# Mutating a minibinder against bacterial glutathione peroxidase

The target is bacterial glutathione peroxidase.

Target sequence: MPLPDLTLQRLDGTPYPLTQLAGKVVLVVNVASRCGFTPQYEGLETLYRELGPKGLVILGFPCNQFGQQEPGDADEIARFCSLDYPVTFPIMAKCDVNGEHAHPFYQWLKQQKPGFLGLENVKWNFTKFLIDRDGNVVERFAPQAKPESLAEQIREML

Starting binder sequence: GLLRILELIAELKRVLKPGDIVIDVDGDDITITVTLDENDFETIDQVFDIMFEMHRVDGHVNMDARSEDGNIVFVIKMNLKYELQ

The two are predicted to dock like this:
Amino acid sequence: MPLPDLTLQRLDGTPYPLTQLAGKVVLVVNVASRCGFTPQYEGLETLYRELGPKGLVILGFPCNQFGQQEPGDADEIARFCSLDYPVTFPIMAKCDVNGEHAHPFYQWLKQQKPGFLGLENVKWNFTKFLIDRDGNVVERFAPQAKPESLAEQIREML
Amino acid sequence: GLLRILELIAELKRVLKPGDIVIDVDGDDITITVTLDENDFETIDQVFDIMFEMHRVDGHVNMDARSEDGNIVFVIKMNLKYELQ
């Protein structure tokens, strides 16, 4: 099943067409720099460095909708992701994940894999969606799920 | 308003075991701390819903969640003065 025909915007403003994800396992995470779960950036980077060469892509989406914990502009976010938690996976432009103005990619993700009890809304920072090599959204992980706990499932899909 | 916030606090107490919630009241300041096993997905999901509704009702409600020793810890801070205006 193909991914939607969308072009994302990177944090630096350059385009990221979803066609670049063809054949990859993709982990999509809404992120924030001022959250109790922000230390998960370290586990995400460790996962990406190990499994990226084997076909994993991690996409980070900064989002300010949960506790107002990502208030900064693109420059502030870029500094955070290079200095405080240096990550090498792609970081997208800040967006909404819920509501009328939710990014179309997040609307698609939520429709493919609703949360517990069938509720589609993303509940908090560091909610994760896992997409297989065929473009199927196979899993949605709660915010408290640590990146390292996903490694075995991701390895099985690679 | 205040009535709705109090209803949401009561709902938190209803869905949680007494040992999982600590409410500290200092004048008009309320700090609610909720500690749950990180694998209690249903209860965690309910707490997130209640927290989000509290913030929708009163944008001054401060909310956070973190991992701690196999648990998720929620911290909700509010000041009742905002609900009296």

All structures and binding effects described here are computed predictions, not measurements.

## Candidate 1

Q: What do Phe41Leu and Asp64Gln do to the starting binder?

A: They are predicted to impair binding, so the starting design stays. Binder Phe41 originally rests against target Ala142, while Asp64 hydrogen-bonds to target Gln69 and the Gly36 backbone. The mutant cannot be placed reliably on the target, and either mutation could be responsible.

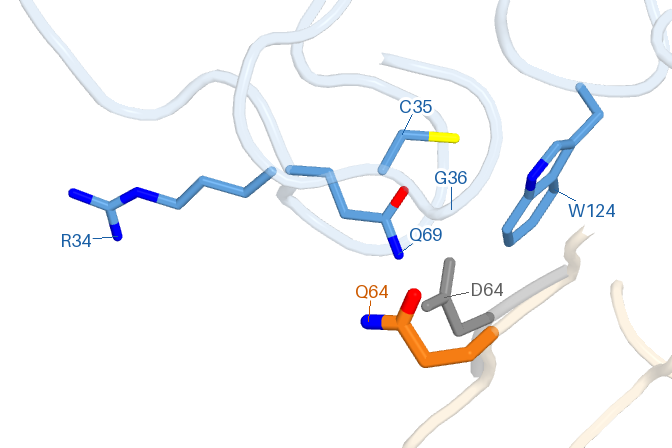
Asp64Gln, with the old side chain in gray, the new one in orange, and target Gly36, Gln69 and their neighbours in blue. In every panel, a dashed line is a polar contact in that particular model; the text counts only contacts that most of the models share.

## Candidate 2

Q: How does Phe52Asn, in the binder's second helix, fare?

A: It ranks far higher and becomes the best design so far. Phenylalanine only grazes target Gln65, whereas asparagine hydrogen-bonds to the backbone of target Lys123. A compact amide probably suits this site because it can satisfy a polar backbone group, which the ring cannot.

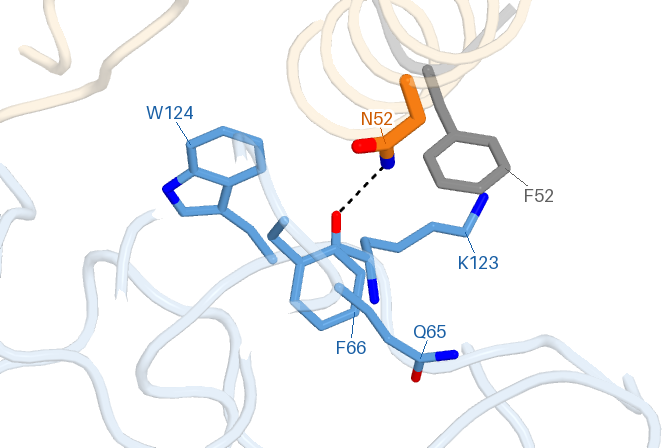
Phe52Asn beside target Gln65, Phe66, Lys123 and Trp124.

## Candidate 3

Q: What happens when the binder takes Phe48Ile and Arg66Val?

A: The pair is predicted to be very damaging and is dropped. Beforehand, Phe48 in the second helix nestles against target Lys123, Trp124 and Pro143, and Arg66 in the third strand lies against target Gly36. No dependable model of the mutant complex emerges, so blaming the lost ring is only a guess.

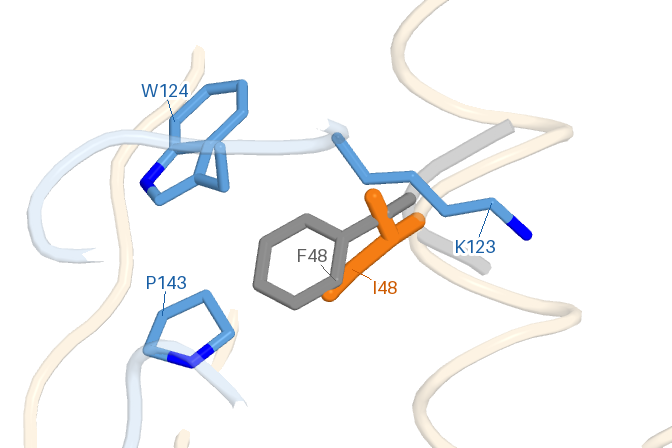
Phe48Ile near target Lys123, Trp124 and Pro143.

## Candidate 4

Q: What about Asp64Thr and Ser67Gln, on the binder's third strand?

A: This candidate ranks far lower and is set aside. Where serine hardly reaches the target, Gln67 presses against target Phe37, Gln144 and Lys146 and hydrogen-bonds to Gln40 and the Gln144 backbone. But Thr64 loses aspartate's hydrogen bonds to target Gly36 and Gln69, and binder Glu38 loses its salt bridge to target Lys146. The losses seem to outweigh the gains.

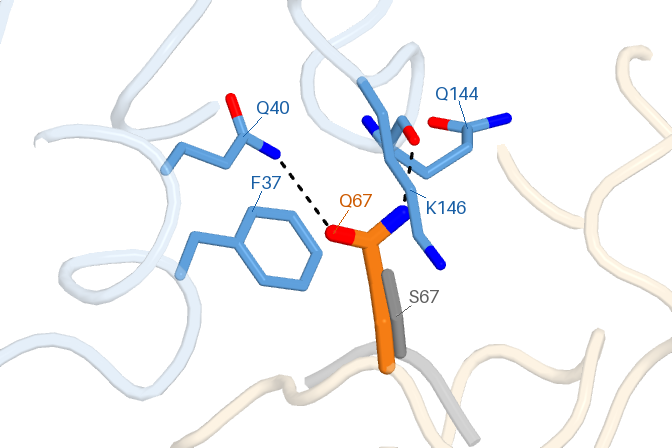
Ser67Gln among target Phe37, Gln40, Gln144 and Lys146.

## Candidate 5

Q: How does the binder respond to Asp29Lys and Val61Ile?

A: They are predicted to be harmless, ranking about level with the best design so far, and are not kept. Neither position 29, in the second strand, nor position 61, in a loop, holds a lasting target contact before or after, which may explain why even a charge reversal is tolerated.

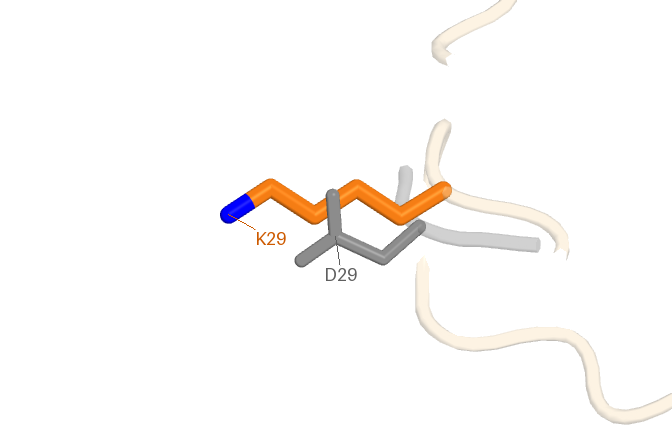
Asp29Lys, with no target residue near enough to draw.

## Candidate 6

Q: Where do the binder mutations Glu38Gln and Ile44Met rank?

A: Lower, so neither is retained. Gln38 keeps the loop's backbone hydrogen bond to target Gln144 but, being neutral, gives up the salt bridge to target Lys146. Met44 leans on Gln144 as isoleucine does. New contacts from binder Phe41 to target Ala142 and binder Ala65 to target Trp124 apparently fail to compensate.

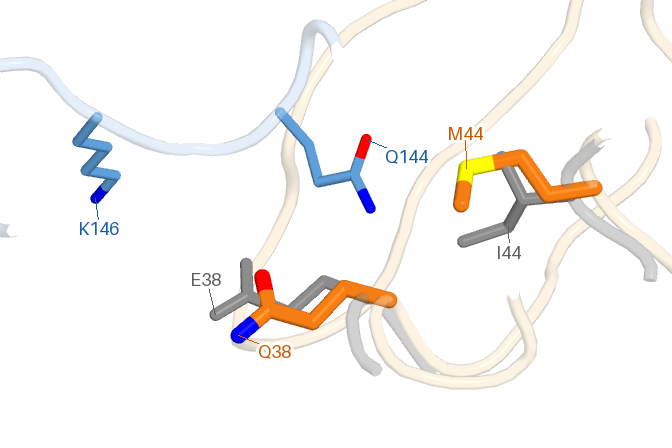
Glu38Gln and Ile44Met beside target Gln144 and Lys146.

## Candidate 7

Q: What is the effect of Ile72Val and Glu83Leu in the binder?

A: Together they are predicted to improve binding, and both carry forward. On the fourth strand, Val72 still touches target Gln144 but no longer target Phe37. Binder Ala65 gains a backbone-to-backbone hydrogen bond with Phe37, and binder Asp45 now packs against target Lys123. The smaller valine may let the binder settle closer, though a contribution from position 83, which has no steady target contact, cannot be excluded.

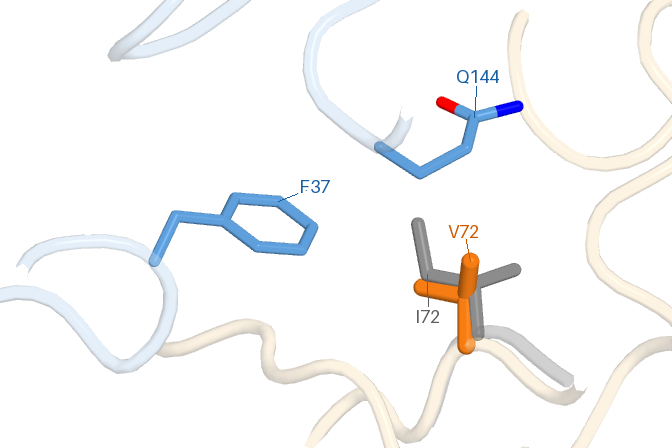
Ile72Val next to target Phe37 and Gln144.

## Candidate 8

Q: What does Asn52Trp do in the binder's second helix?

A: It is predicted to be very harmful, so asparagine stays. Tryptophan reaches target Phe66 but forfeits the hydrogen bond to the Lys123 backbone and the contact with Trp124. Binder Asp45 also shifts its packing from target Lys123 to Phe116. As with phenylalanine, aromatic bulk looks a poor substitute for a well-placed amide.

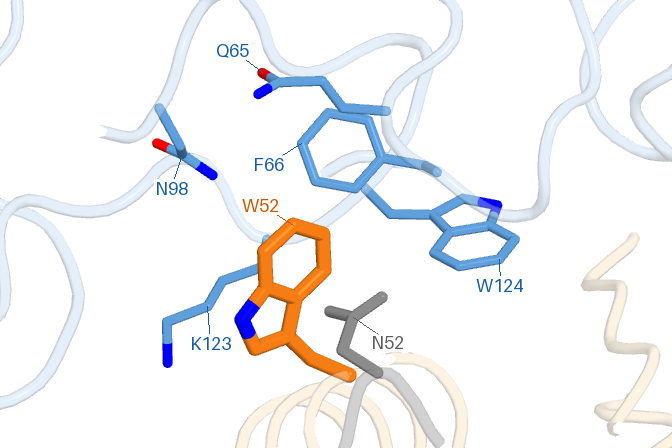
Asn52Trp near target Phe66, Lys123 and Trp124.

## Candidate 9

Q: How do Gly59Pro and Met63Pro affect the binder?

A: They are predicted to be advantageous and join the best design so far. The contacts do not explain why. Loop position 59 has no steady target partner, and Pro63, like methionine, packs against target Gly67 and Trp124 while its backbone hydrogen-bonds to Gln69. Proline restricts backbone motion, so either mutation might steady the approach to the third strand.

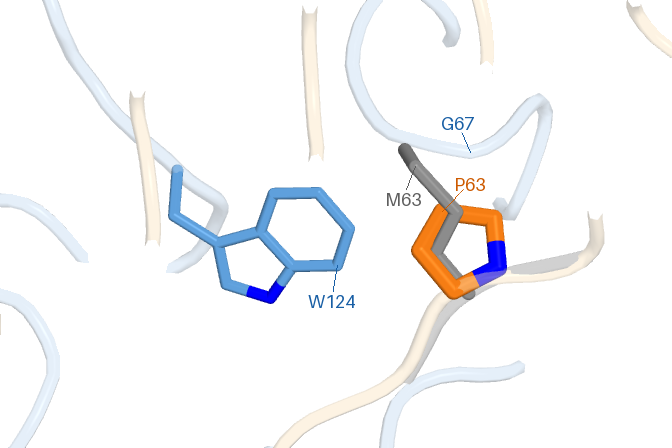
Met63Pro beside target Gly67 and Trp124.

## Candidate 10

Q: What if the binder carries Phe48Val and Ala65Tyr?

A: It ranks far lower, and both are discarded. Val48 keeps target Lys123 but loses Trp124 and Pro143. Tyr65 reaches those two and still touches target Phe37, yet alanine's backbone hydrogen bonds to Gly36 and Phe37 vanish. Binder Ile44, Asp49 and Pro63 also lose packing. The bulky tyrosine may be levering the strand away from the target.

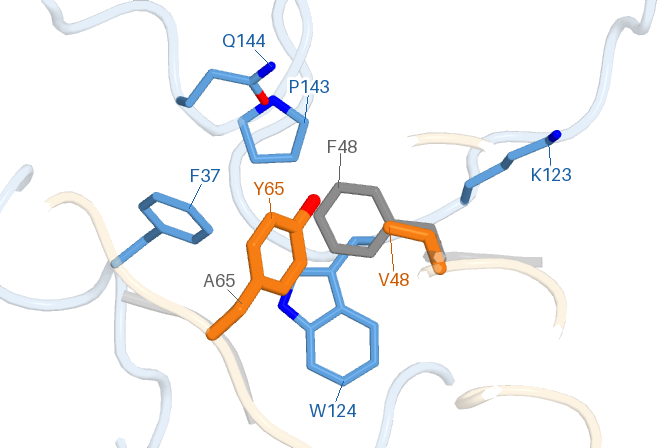
Ala65Tyr and Phe48Val among target Phe37, Lys123, Trp124 and Pro143.

## Candidate 11

Q: How do Asp45Gln and Asp49Asn, in the binder's second helix, compare?

A: They are predicted to impair binding sharply, so the aspartates remain. Each forms a salt bridge with target Lys123. Both amides still touch that lysine, with Asn49 hydrogen-bonding to it and Gln45 also meeting target Phe116. Since contact survives, the missing negative charge is the likely cost.

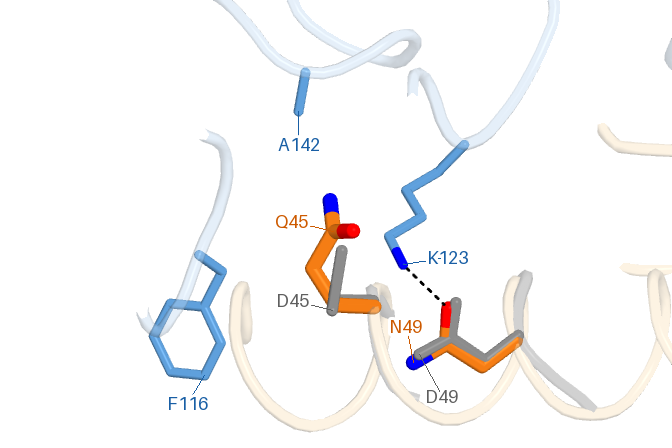
Asp45Gln and Asp49Asn near target Phe116, Lys123 and Ala142.

## Candidate 12

Q: What comes of Met51Ile and Asn52Asp in the same helix?

A: The pair ranks lower and is not adopted. Ile51 preserves methionine's contact with target Trp124. Asp52 loses the hydrogen bond to target Lys123 and the contact with Trp124, merely brushing Gln65 and Phe66. Elsewhere, binder Phe48 gains target Phe37 and binder Pro63 loses target Gly67. Aspartate resembles asparagine in shape but lacks its hydrogen-bond donor, which may be what this site needs.

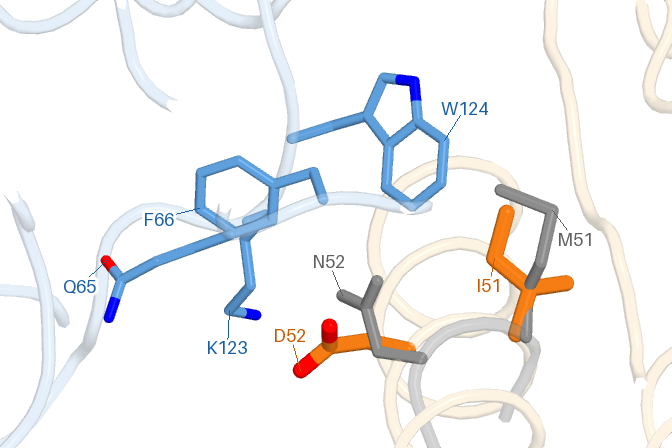
Asn52Asp and Met51Ile with target Gln65, Phe66, Lys123 and Trp124.

## Candidate 13

Q: What does the binder mutation Phe48Asn do on its own?

A: It is predicted to be highly damaging and is rejected. Asparagine touches target Lys123 but leaves Trp124 and Pro143, although binder Ala65 picks up a Trp124 contact. This mutation isolates position 48 and suggests that those largely nonpolar target rings need a broad hydrophobic partner.

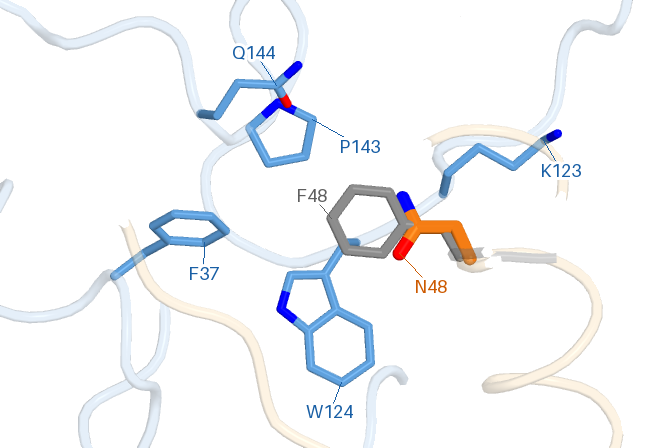
Phe48Asn facing target Lys123, Trp124 and Pro143.

## Candidate 14

Q: How does the binder fare with Asp45Val?

A: It ranks far lower, leaving the best design so far unchanged. Aspartate packs against target Lys123 and pairs with its positive charge. The mutant's binding arrangement is uncertain, but valine cannot form a salt bridge, so lost charge is a plausible cause, as in candidate 11.

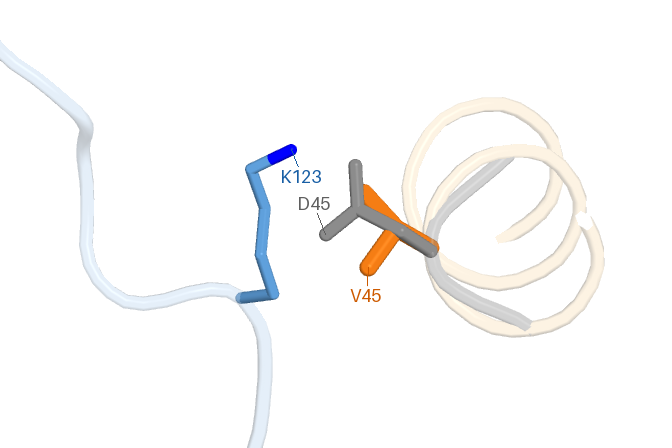
Asp45Val, overlaid on the earlier design's pose, beside target Lys123.

## Candidate 15

Q: What follows from Met51Arg and His55Asn in the binder's second helix?

A: They are predicted to be harmful and are left behind. Arg51 still lies against target Trp124, but binder Asn52 loses its contact with that ring. Asn55 trades histidine's packing against target Gly67 and Gln68 for a hydrogen bond to Gln68. Either reduced packing or a new positive charge near target Lys123 could be responsible.

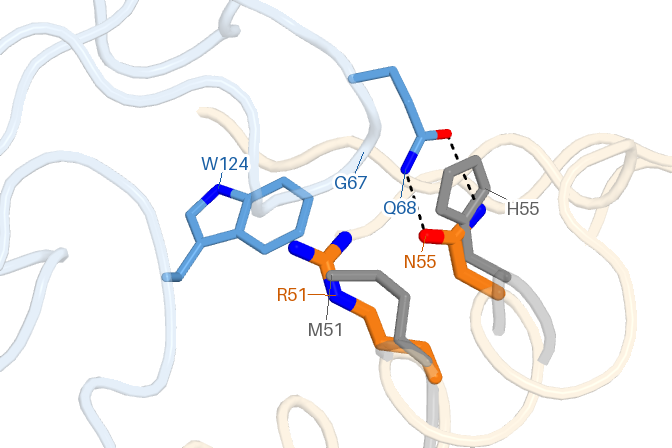
His55Asn and Met51Arg near target Gly67, Gln68 and Trp124.

## Candidate 16

Q: And when the binder combines His55Asn with Pro63Asp?

A: The result ranks far lower and is dropped. Asn55 again hydrogen-bonds to target Gln68, and Asp63 keeps the backbone bond to target Gln69 and the contact with Trp124. Neither position now covers target Gly67. That gap, the loss of proline's rigidity or a charge beside Trp124 might each contribute.

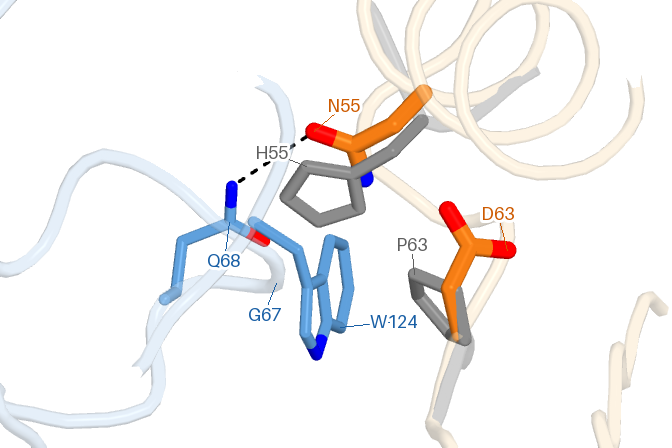
Pro63Asp and His55Asn beside target Gly67, Gln68 and Trp124.

## Candidate 17

Q: How does the binder take Phe48Trp and His55Trp?

A: They are predicted to impair binding severely, and neither is kept. Both tryptophans retain their predecessors' contacts, and Trp48 adds target Phe37. However, binder Glu38 loses its bonds to target Gln144 and Lys146, and binder Asp49 stops packing against target Lys123. The larger rings may push the binder out of alignment.

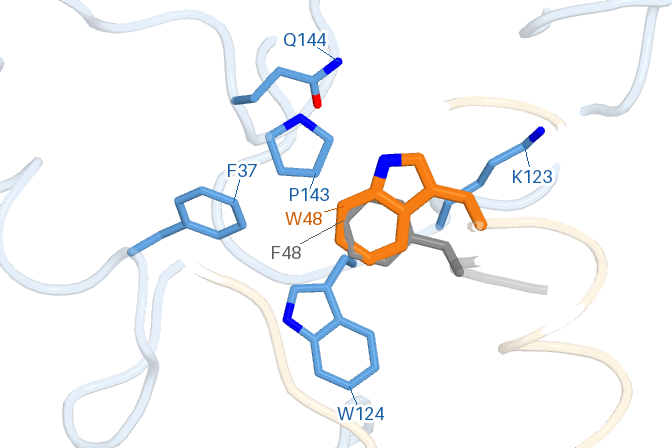
Phe48Trp among target Phe37, Lys123, Trp124, Pro143 and Gln144.

## Candidate 18

Q: Where do Asn52Ser and His55Leu leave the binder?

A: It ranks far lower, so both are discarded. Ser52 only skims target Lys123 and Trp124, probably being too short to reproduce asparagine's hydrogen bond to the Lys123 backbone. Leu55 holds on to target Gly67 but loses Gln68. The share due to each mutation is unresolved.

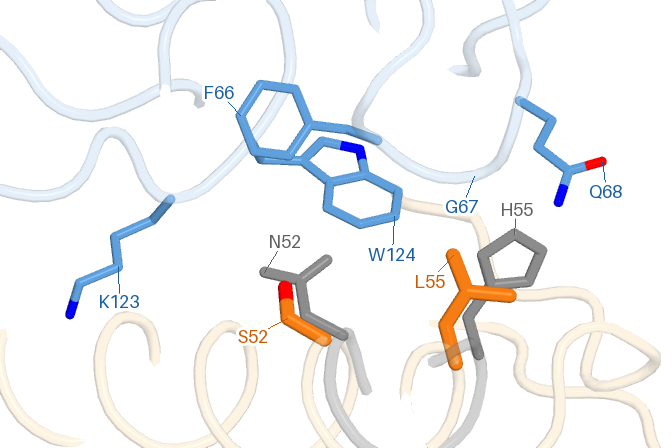
Asn52Ser and His55Leu with target Gly67, Gln68, Lys123 and Trp124.

## What this target wants from a binder

Candidate 9 is the best overall, carrying Phe52Asn, Gly59Pro, Met63Pro, Ile72Val and Glu83Leu. It ranks far higher than the start, and its interface is predicted with confidence.

Final binder sequence: GLLRILELIAELKRVLKPGDIVIDVDGDDITITVTLDENDFETIDQVFDIMNEMHRVDPHVNPDARSEDGNVVFVIKMNLKYLLQ

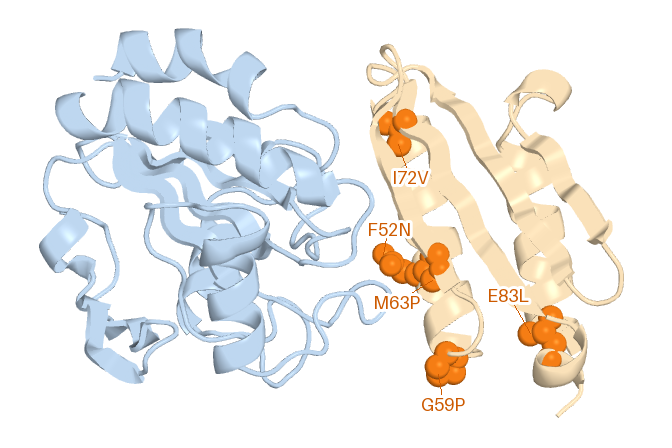
The final complex, with the target in pale blue, the binder in pale orange and side chains that differ from the start as orange spheres.

The predictions favor a binder helix fitted around target Lys123 and Trp124. Single mutations give the clearest evidence, supporting phenylalanine at 48 for hydrophobic packing, asparagine at 52 to bond with the target backbone, and aspartate at 45 to pair with the lysine. Paired mutations also point to negative charges at binder positions 49 and 38, facing target Lys123 and Lys146 respectively, and to keeping binder Met51 and His55.

Along the binder's strands, they favor Pro63, a hydrogen-bonding Asp64, and compact Ala65 and Val72, an arrangement in which the backbone pairs with target Gly36 and Phe37.

They disfavor neutralizing the interface acids, shrinking Phe48, replacing Asn52 or crowding the interface with larger rings. Against this target, extra contacts are not predicted to pay when they displace existing hydrogen bonds and salt bridges.